# Fitting a Minibinder to RlpA

How does a small helical protein grip a surface where greasy phenylalanine rings sit among charged side chains? The rings invite nonpolar cover, while the charges need water or a polar partner. This is the problem posed by our target, the probable endolytic peptidoglycan transglycosylase RlpA from bacteria. All structures and binding outcomes here are computed, not measured.

Target sequence: MPQNQSAQQGASTKPEQPGTVLRGKASYYGDEFHGRKTANGEIYDRSKISAAHKTLPFGTIVRVRNLNNNKEIIVRINDRGPFVAGRVIDLSYAAARELDMLRDGVVDVEVTVLE

Starting 94-residue binder: ERFFRDLSEDERELARYLLENILREGGVEPSRRVQEAGRRFLNDPEFASRVTEATFNAFWAEKGLPPPESYREGFREFLFEMVREMLEEVRARQ

This is the structural model for those sequences.
């Protein structure tokens, strides 16, 4: 059997496998984004459930839990970003409304990769 | 392409590579020129600044919006990580 000295020592965990849990802050899109293209080429519609993440593949399904109130929503990644330290996900307006976070603006979340 | 007009050829090749990897899901093998440009990116602040600025502006143009200034620093950090990971993968294949 071949034994391979792994170059994986020190490699960062990749948040792409089902069951992966990420923590950080979530915010939501401002109204100026409505009708503009997302990074995967779709059109952002504030009334629909969608989200942005820096590196998760487009189409990834995640569960987002608002840690302040334990509300959850399932969203599909169709955009890139946010590019702000500590921020793990940006949600569509509709998704943020479902999580009851519109007044707060930014909340702590737990993001679980489902598919 | 207009965002890359004032860049050197090496800067332009790296900016194009980085942007493609952000907007698509992998698959682009870095040329030797891109690899050399990546090493310079990590070691030459002015080279890195020009590539970052061009890539940032081009990314936001795809969305049809002016670039949010608050995202600039995090985007720069993200590009540095992309370049480091690209070079690490190249080294691991040799």

Each mutant is made from the template, meaning the best design so far, and compared with it. Mutated positions always belong to the binder.

## Helix 3 and its neighbours

Does F59→Y + L65→D sacrifice predicted binding strength? Yes, strength is sacrificed. Tyrosine keeps F59's contacts with target R80 and F83. In the loop after helix 3, aspartate gains a salt bridge to target R36 but gives up leucine's packing against E32 and F33, possibly a poor trade.

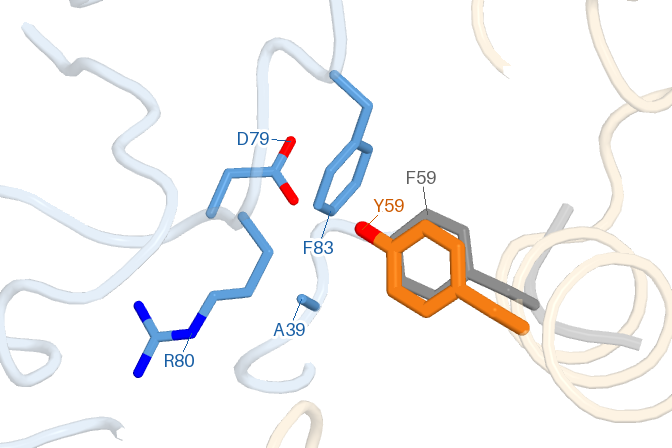
F59→Y beside target R80 and F83, with the old side chain gray, the new one orange and target residues blue. Only one of the repeated predictions is pictured each time, with dashes for its possible hydrogen bonds; a bond that most other predictions lack is treated as absent in the text.

Would K63→R + S70→N count as affinity maturation? No, predicted affinity stays flat, and the template stands. Arginine keeps lysine's positive charge and its salt bridge to target D79. On helix 4, S70 has no lasting partner, and asparagine only grazes target F83 and V84.

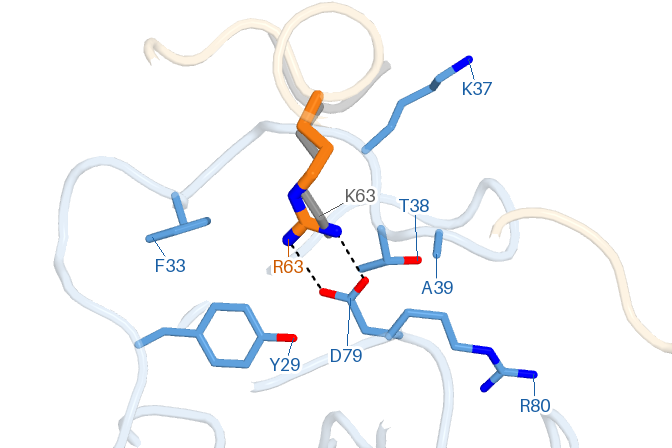
K63→R near target F33, K37, D79 and R80.

Is the binder expected to bind better with W60→L + F75→M? No, far worse. In the template, W60 rests against target F33 and F75 against target F83. The mutant has no reliable bound structure. Losing ring-to-ring packing is a plausible cause, though either mutation could be responsible.

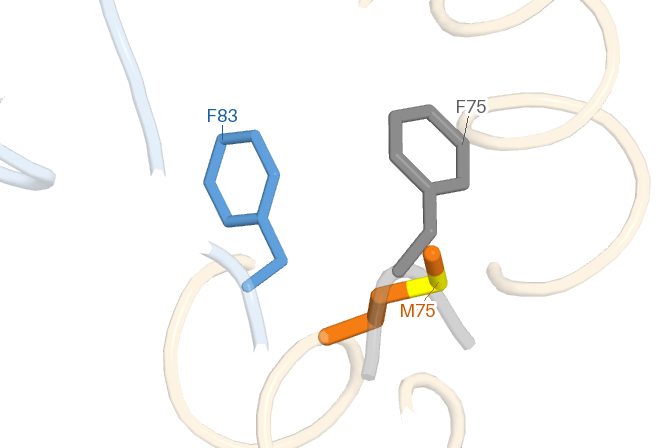
F75→M beside target F83.

Does K63→Q + F78→V hurt predicted binding? Yes, badly. Neutral glutamine cannot form the salt bridge to target D79, and valine is much smaller than F78, which reaches target K54, T55 and F83. Both losses could matter, but the mutant's placement is too uncertain to tell.

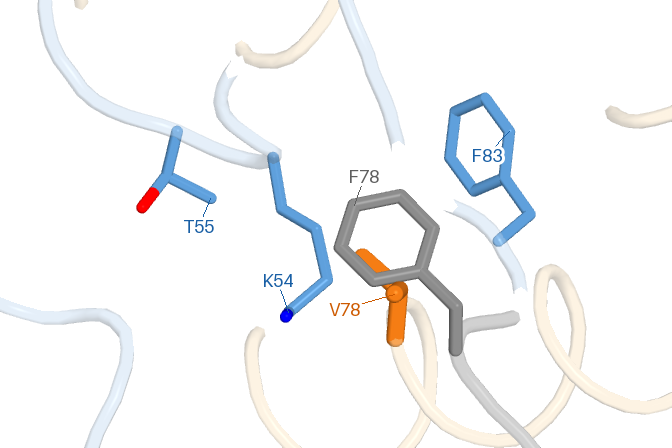
F78→V with target K54, T55 and F83.

## Across the face, from helix 1 to helix 4

Would ordering E25→D + G74→F give us a better binder? No, a far worse one is predicted, with no dependable fit. Loop residue E25 lies against target F58 and hydrogen-bonds to its backbone, which the shorter aspartate may not reach. G74 just brushes target F83, so a ring there may crowd the interface.

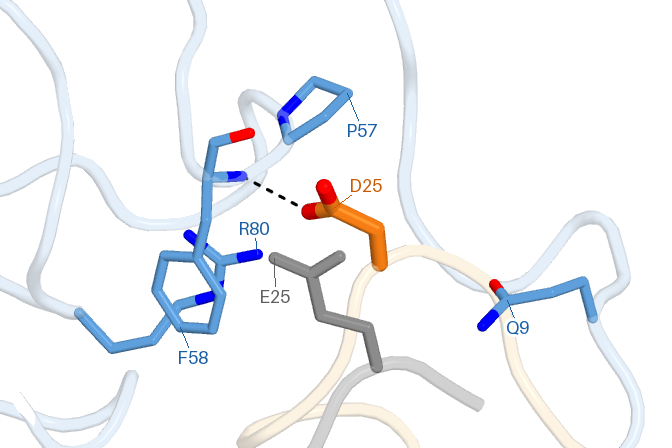
E25→D near target P57, F58 and R80.

Say we introduce I22→T + F59→W. Gain, loss, or no real change? No real change is predicted, so neither is kept. Threonine loses I22's backbone hydrogen bond and most of its packing with target R80, while tryptophan retains F59's contacts and adds target A39. Binder L23 picks up a backbone bond to R80, and binder M82 meets target T55, so gains may offset losses.

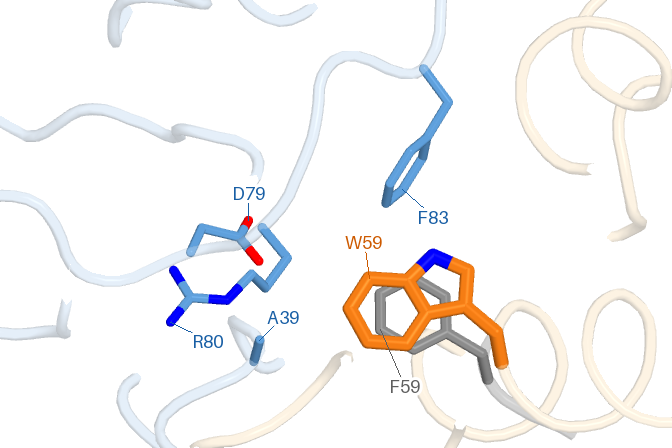
F59→W among target A39, D79, R80 and F83.

Does G74→V + E85→Q give up binding strength? Yes, a great deal in the prediction, and no trustworthy complex emerges. E85 has no regular partner in this template, so suspicion falls on putting a branched side chain where glycine skims target F83. The pairing leaves that unproven.

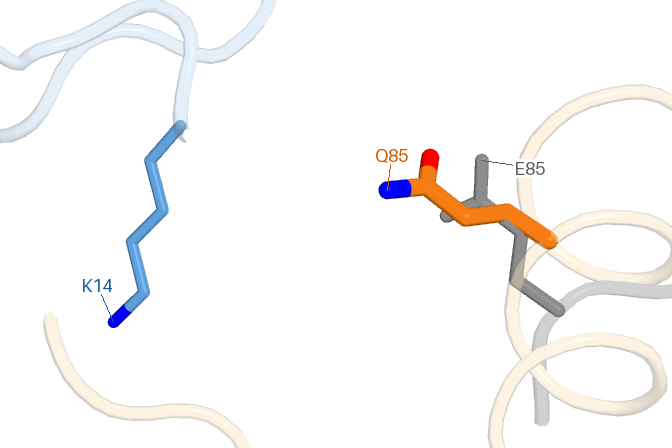
E85→Q near target K14.

Would E25→M + K63→R mature affinity? No, computed affinity holds level, and the template stays. Methionine drops E25's contacts with target F58, while arginine keeps the bridge to target D79 and adds a hydrogen bond to the backbone of target K37. Either E25 contributes little or arginine compensates.

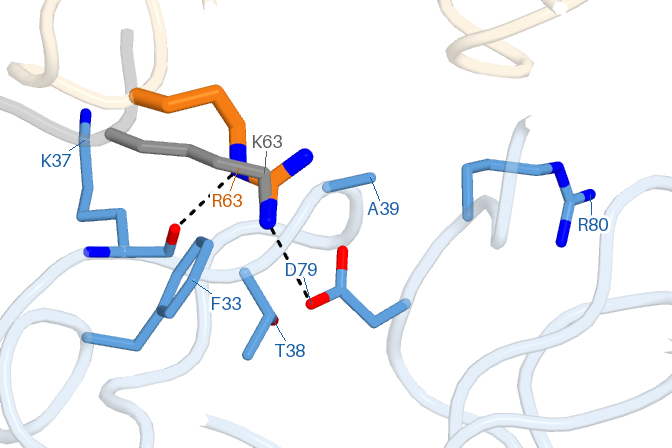
K63→R with target K37, T38, A39 and D79.

Does the binder hold RlpA better with G64→W + G74→K? No, it is predicted to do far worse, and its position is unresolved. G64 lightly touches target R36, as G74 does target F83. Glycine permits tight turns and close approaches that large side chains can obstruct. Every replacement of G74 so far accompanies a large loss, though always alongside another mutation.

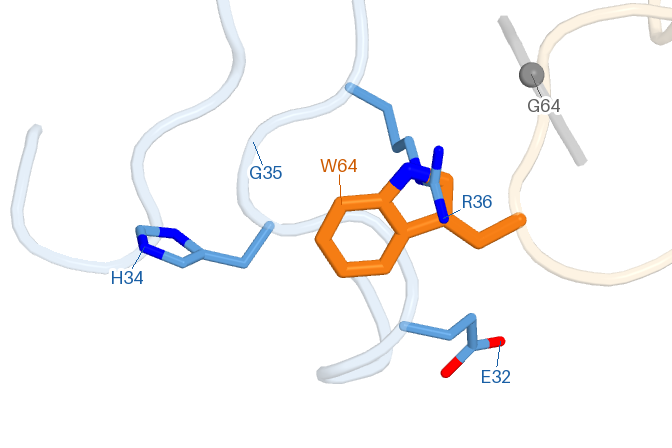
G64→W laid onto the template's pose, near target E32, H34, G35 and R36.

## Rings and charges along helices 3 and 4

Does F75→L + F78→L harm modelled binding? Yes, severely, leaving no convincing bound arrangement. Both phenylalanines press on target F83, and F78 also covers target K54 and T55. Leucine is still hydrophobic, which suggests that at least one position needs the reach or flat face of a ring.

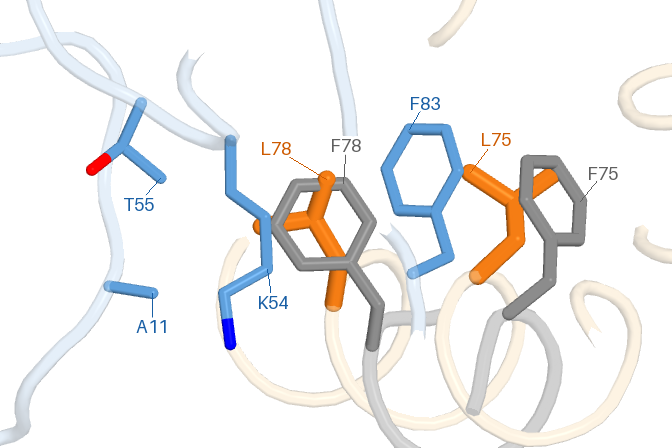
F75→L + F78→L with target K54, T55 and F83.

Would choosing E62→Q + K63→N get us a better binder? No, the prediction is a worse one. Position 62 stays marginal, near target K37. Short, neutral asparagine loses the salt bridge to target D79 and only skims F33, R36 and K37. The missing charge is a likely cause, though binder E25 also stops packing against target F58.

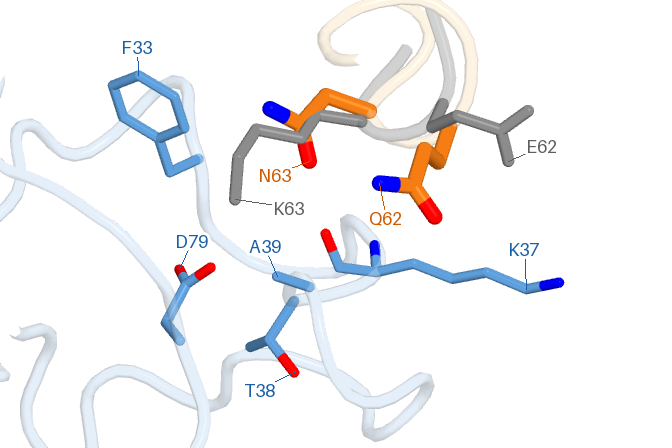
E62→Q + K63→N near target F33, K37, A39 and D79.

Suppose we build in L65→E + F75→H. Does binding rise, fall or hold? It is predicted to fall steeply. Glutamate puts negative charge where leucine meets target E32, F33 and R36, and histidine offers target F83 a smaller, more polar ring. Both may spoil nonpolar packing, but there is no reliable structure to check.

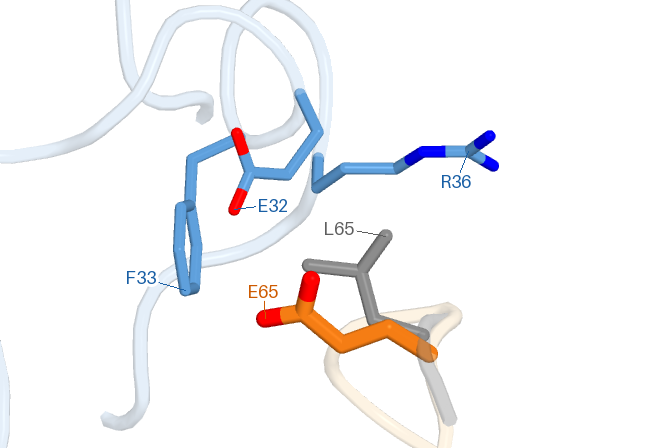
L65→E laid onto the template's pose, beside target E32, F33 and R36.

Does F59→W + K63→H cost binding strength? Yes, predicted strength drops, and the binding geometry becomes uncertain. Tryptophan was tolerated against target R80 and F83 when paired with I22→T. That points tentatively to histidine, which is mostly uncharged and a poor substitute for lysine opposite target D79.

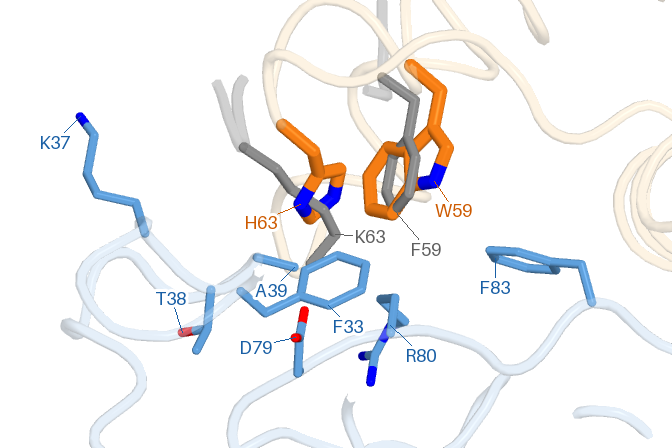
F59→W + K63→H among target F33, D79, R80 and F83.

Is L65→K + F75→I an affinity-maturing change? No, it sharply erodes predicted affinity. Lysine brings charge to leucine's patch on target E32, F33 and R36, and isoleucine removes a ring from target F83. The mutant cannot be placed with confidence, but the result fits the large losses in the other mutants lacking F75.

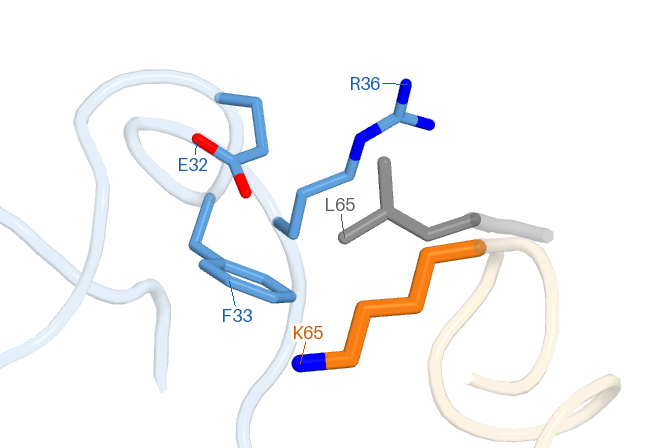
L65→K beside target E32, F33 and R36.

## Around the target's R80 and F83 loop

Does the binder bind better with L23→P + Y71→E? Yes, far better by prediction, and this mutant becomes the template. In helix 1, proline trades leucine's contact with target A39 for packing against F58 and a backbone hydrogen bond to R80. Glutamate keeps tyrosine's packing with target F83 and V84, adding a hydrogen bond to the F83 backbone and a salt bridge to R87.

These gains appear to outweigh the nearby like charge of target D90 and the lost contact between binder F78 and target T55. Neither mutation can be credited alone.

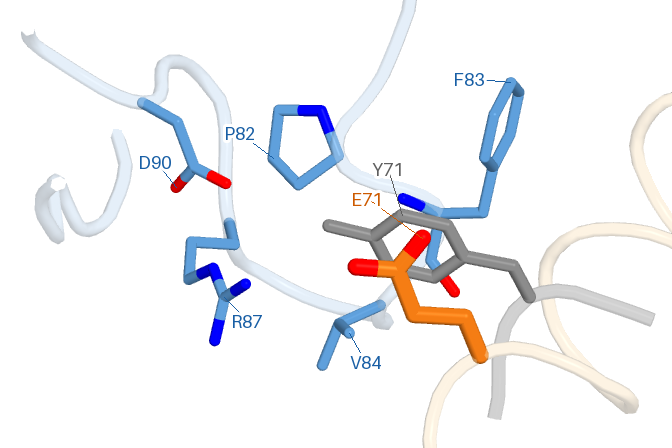
Y71→E with target P82, F83, V84, R87 and D90.

Does I22→L + E71→V hurt the new template's predicted binding? Yes, greatly, and no credible complex remains. Valine can reproduce neither glutamate's bridge to target R87 nor its hydrogen bond to target F83. Leucine's different branching may also disturb the fit of position 22 against target R80.

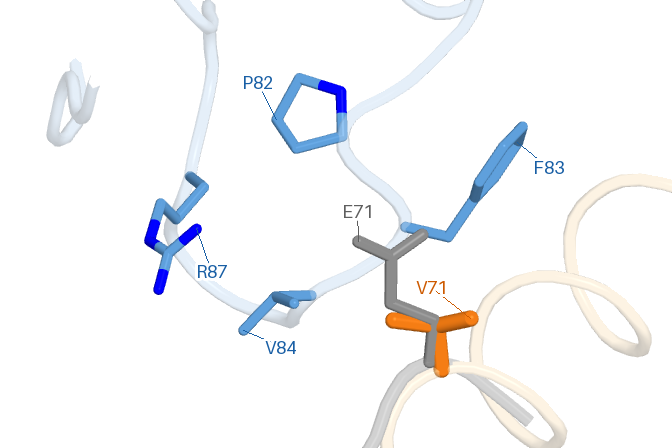
E71→V beside target P82, F83, V84 and R87.

## The loop after helix 1

Say we engineer in E25→G + G27→E. Gain, loss, or little difference? A gain is predicted, and both mutations join the template. Neither position has a steady partner beforehand. Afterwards G25 only brushes target T13, and E27 still has none. Binder F78 regains target T55, perhaps through a subtle shift, but the local contacts do not explain the gain.

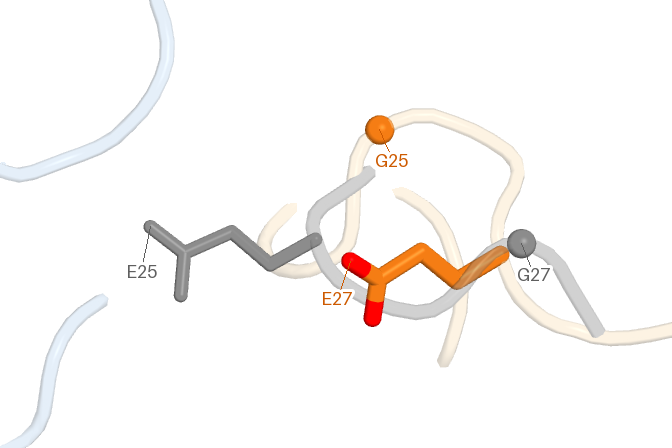
E25→G + G27→E, with the old binder laid onto the new pose and no target residue near enough to draw.

## Helix 3 and the far end of helix 4

Does K63→Y + E85→N sacrifice strength? Yes, computed binding weakens. Tyrosine lies against target F33 and D79 and makes hydrogen bonds with R36 and D79, but the salt bridge is gone. E85, which in this template hydrogen-bonds to the side chain and backbone of target T13, becomes an asparagine that merely grazes target A11. The new contacts apparently fail to repay those lost.

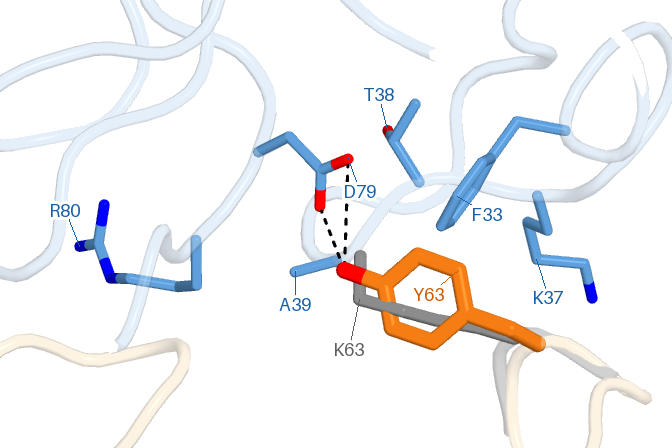
K63→Y near target F33, K37, D79 and R80.

Would ordering E81→L + E85→Q improve on the binder we have? No, a worse binder is expected. E81 scarcely reaches target A11, whereas leucine settles against T13. Glutamine, however, loses E85's hydrogen bonds to T13 and only skims target A11 through K14. The added packing seems an inadequate replacement.

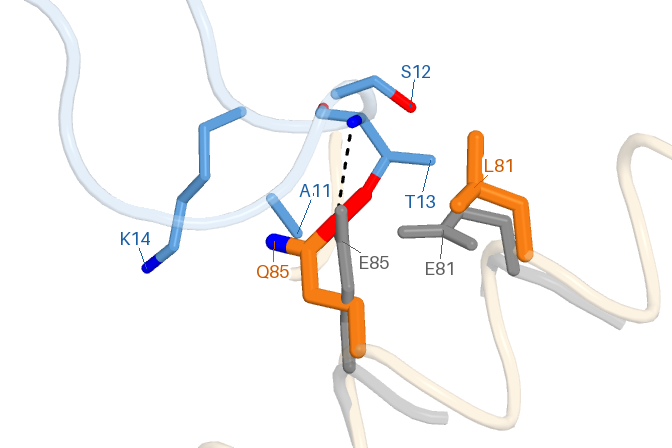
E81→L + E85→Q beside target A11, S12, T13 and K14.

## What RlpA asks of a binder

The best design carries L23→P + E25→G + G27→E + Y71→E. It is predicted to bind far better than the start, with a confidently modelled interface.

Final sequence: ERFFRDLSEDERELARYLLENIPRGGEVEPSRRVQEAGRRFLNDPEFASRVTEATFNAFWAEKGLPPPESEREGFREFLFEMVREMLEEVRARQ

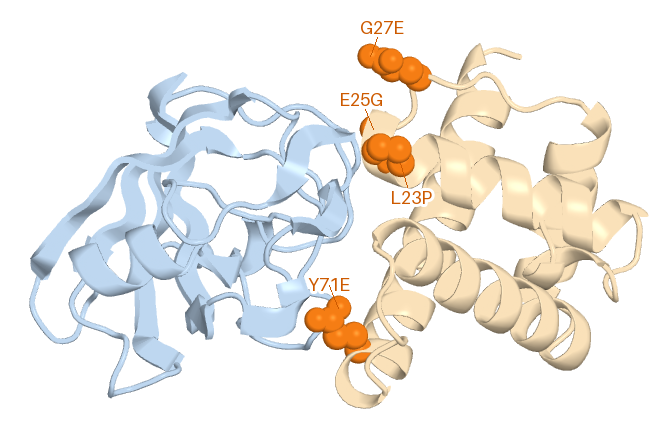
The whole final complex, with the target pale blue, the binder pale orange and side chains that differ from the start as orange spheres.

The predictions favor aromatic cover for the target's rings: binder F59, F75 and F78 around target F83, and binder W60, helped by nonpolar L65, on target F33. Position 59 can also take tryptophan in at least one setting.

Around this core they favor matched polar partners. Binder position 63 suits lysine or arginine opposite target D79, while binder E71 reaches target R87 and the F83 backbone, and binder E85 bonds to target T13. Binder I22 and P23 make backbone hydrogen bonds with target R80, as binder G64 does with target R36.

The predictions disfavor replacing the core rings with smaller side chains, neutralizing position 63 or 71, charging position 65, and adding bulk at G74. Because every mutant carries paired mutations, these preferences are inferences, firmest where the pattern recurs: a positive charge at 63, glycine at 74 and phenylalanine at 75.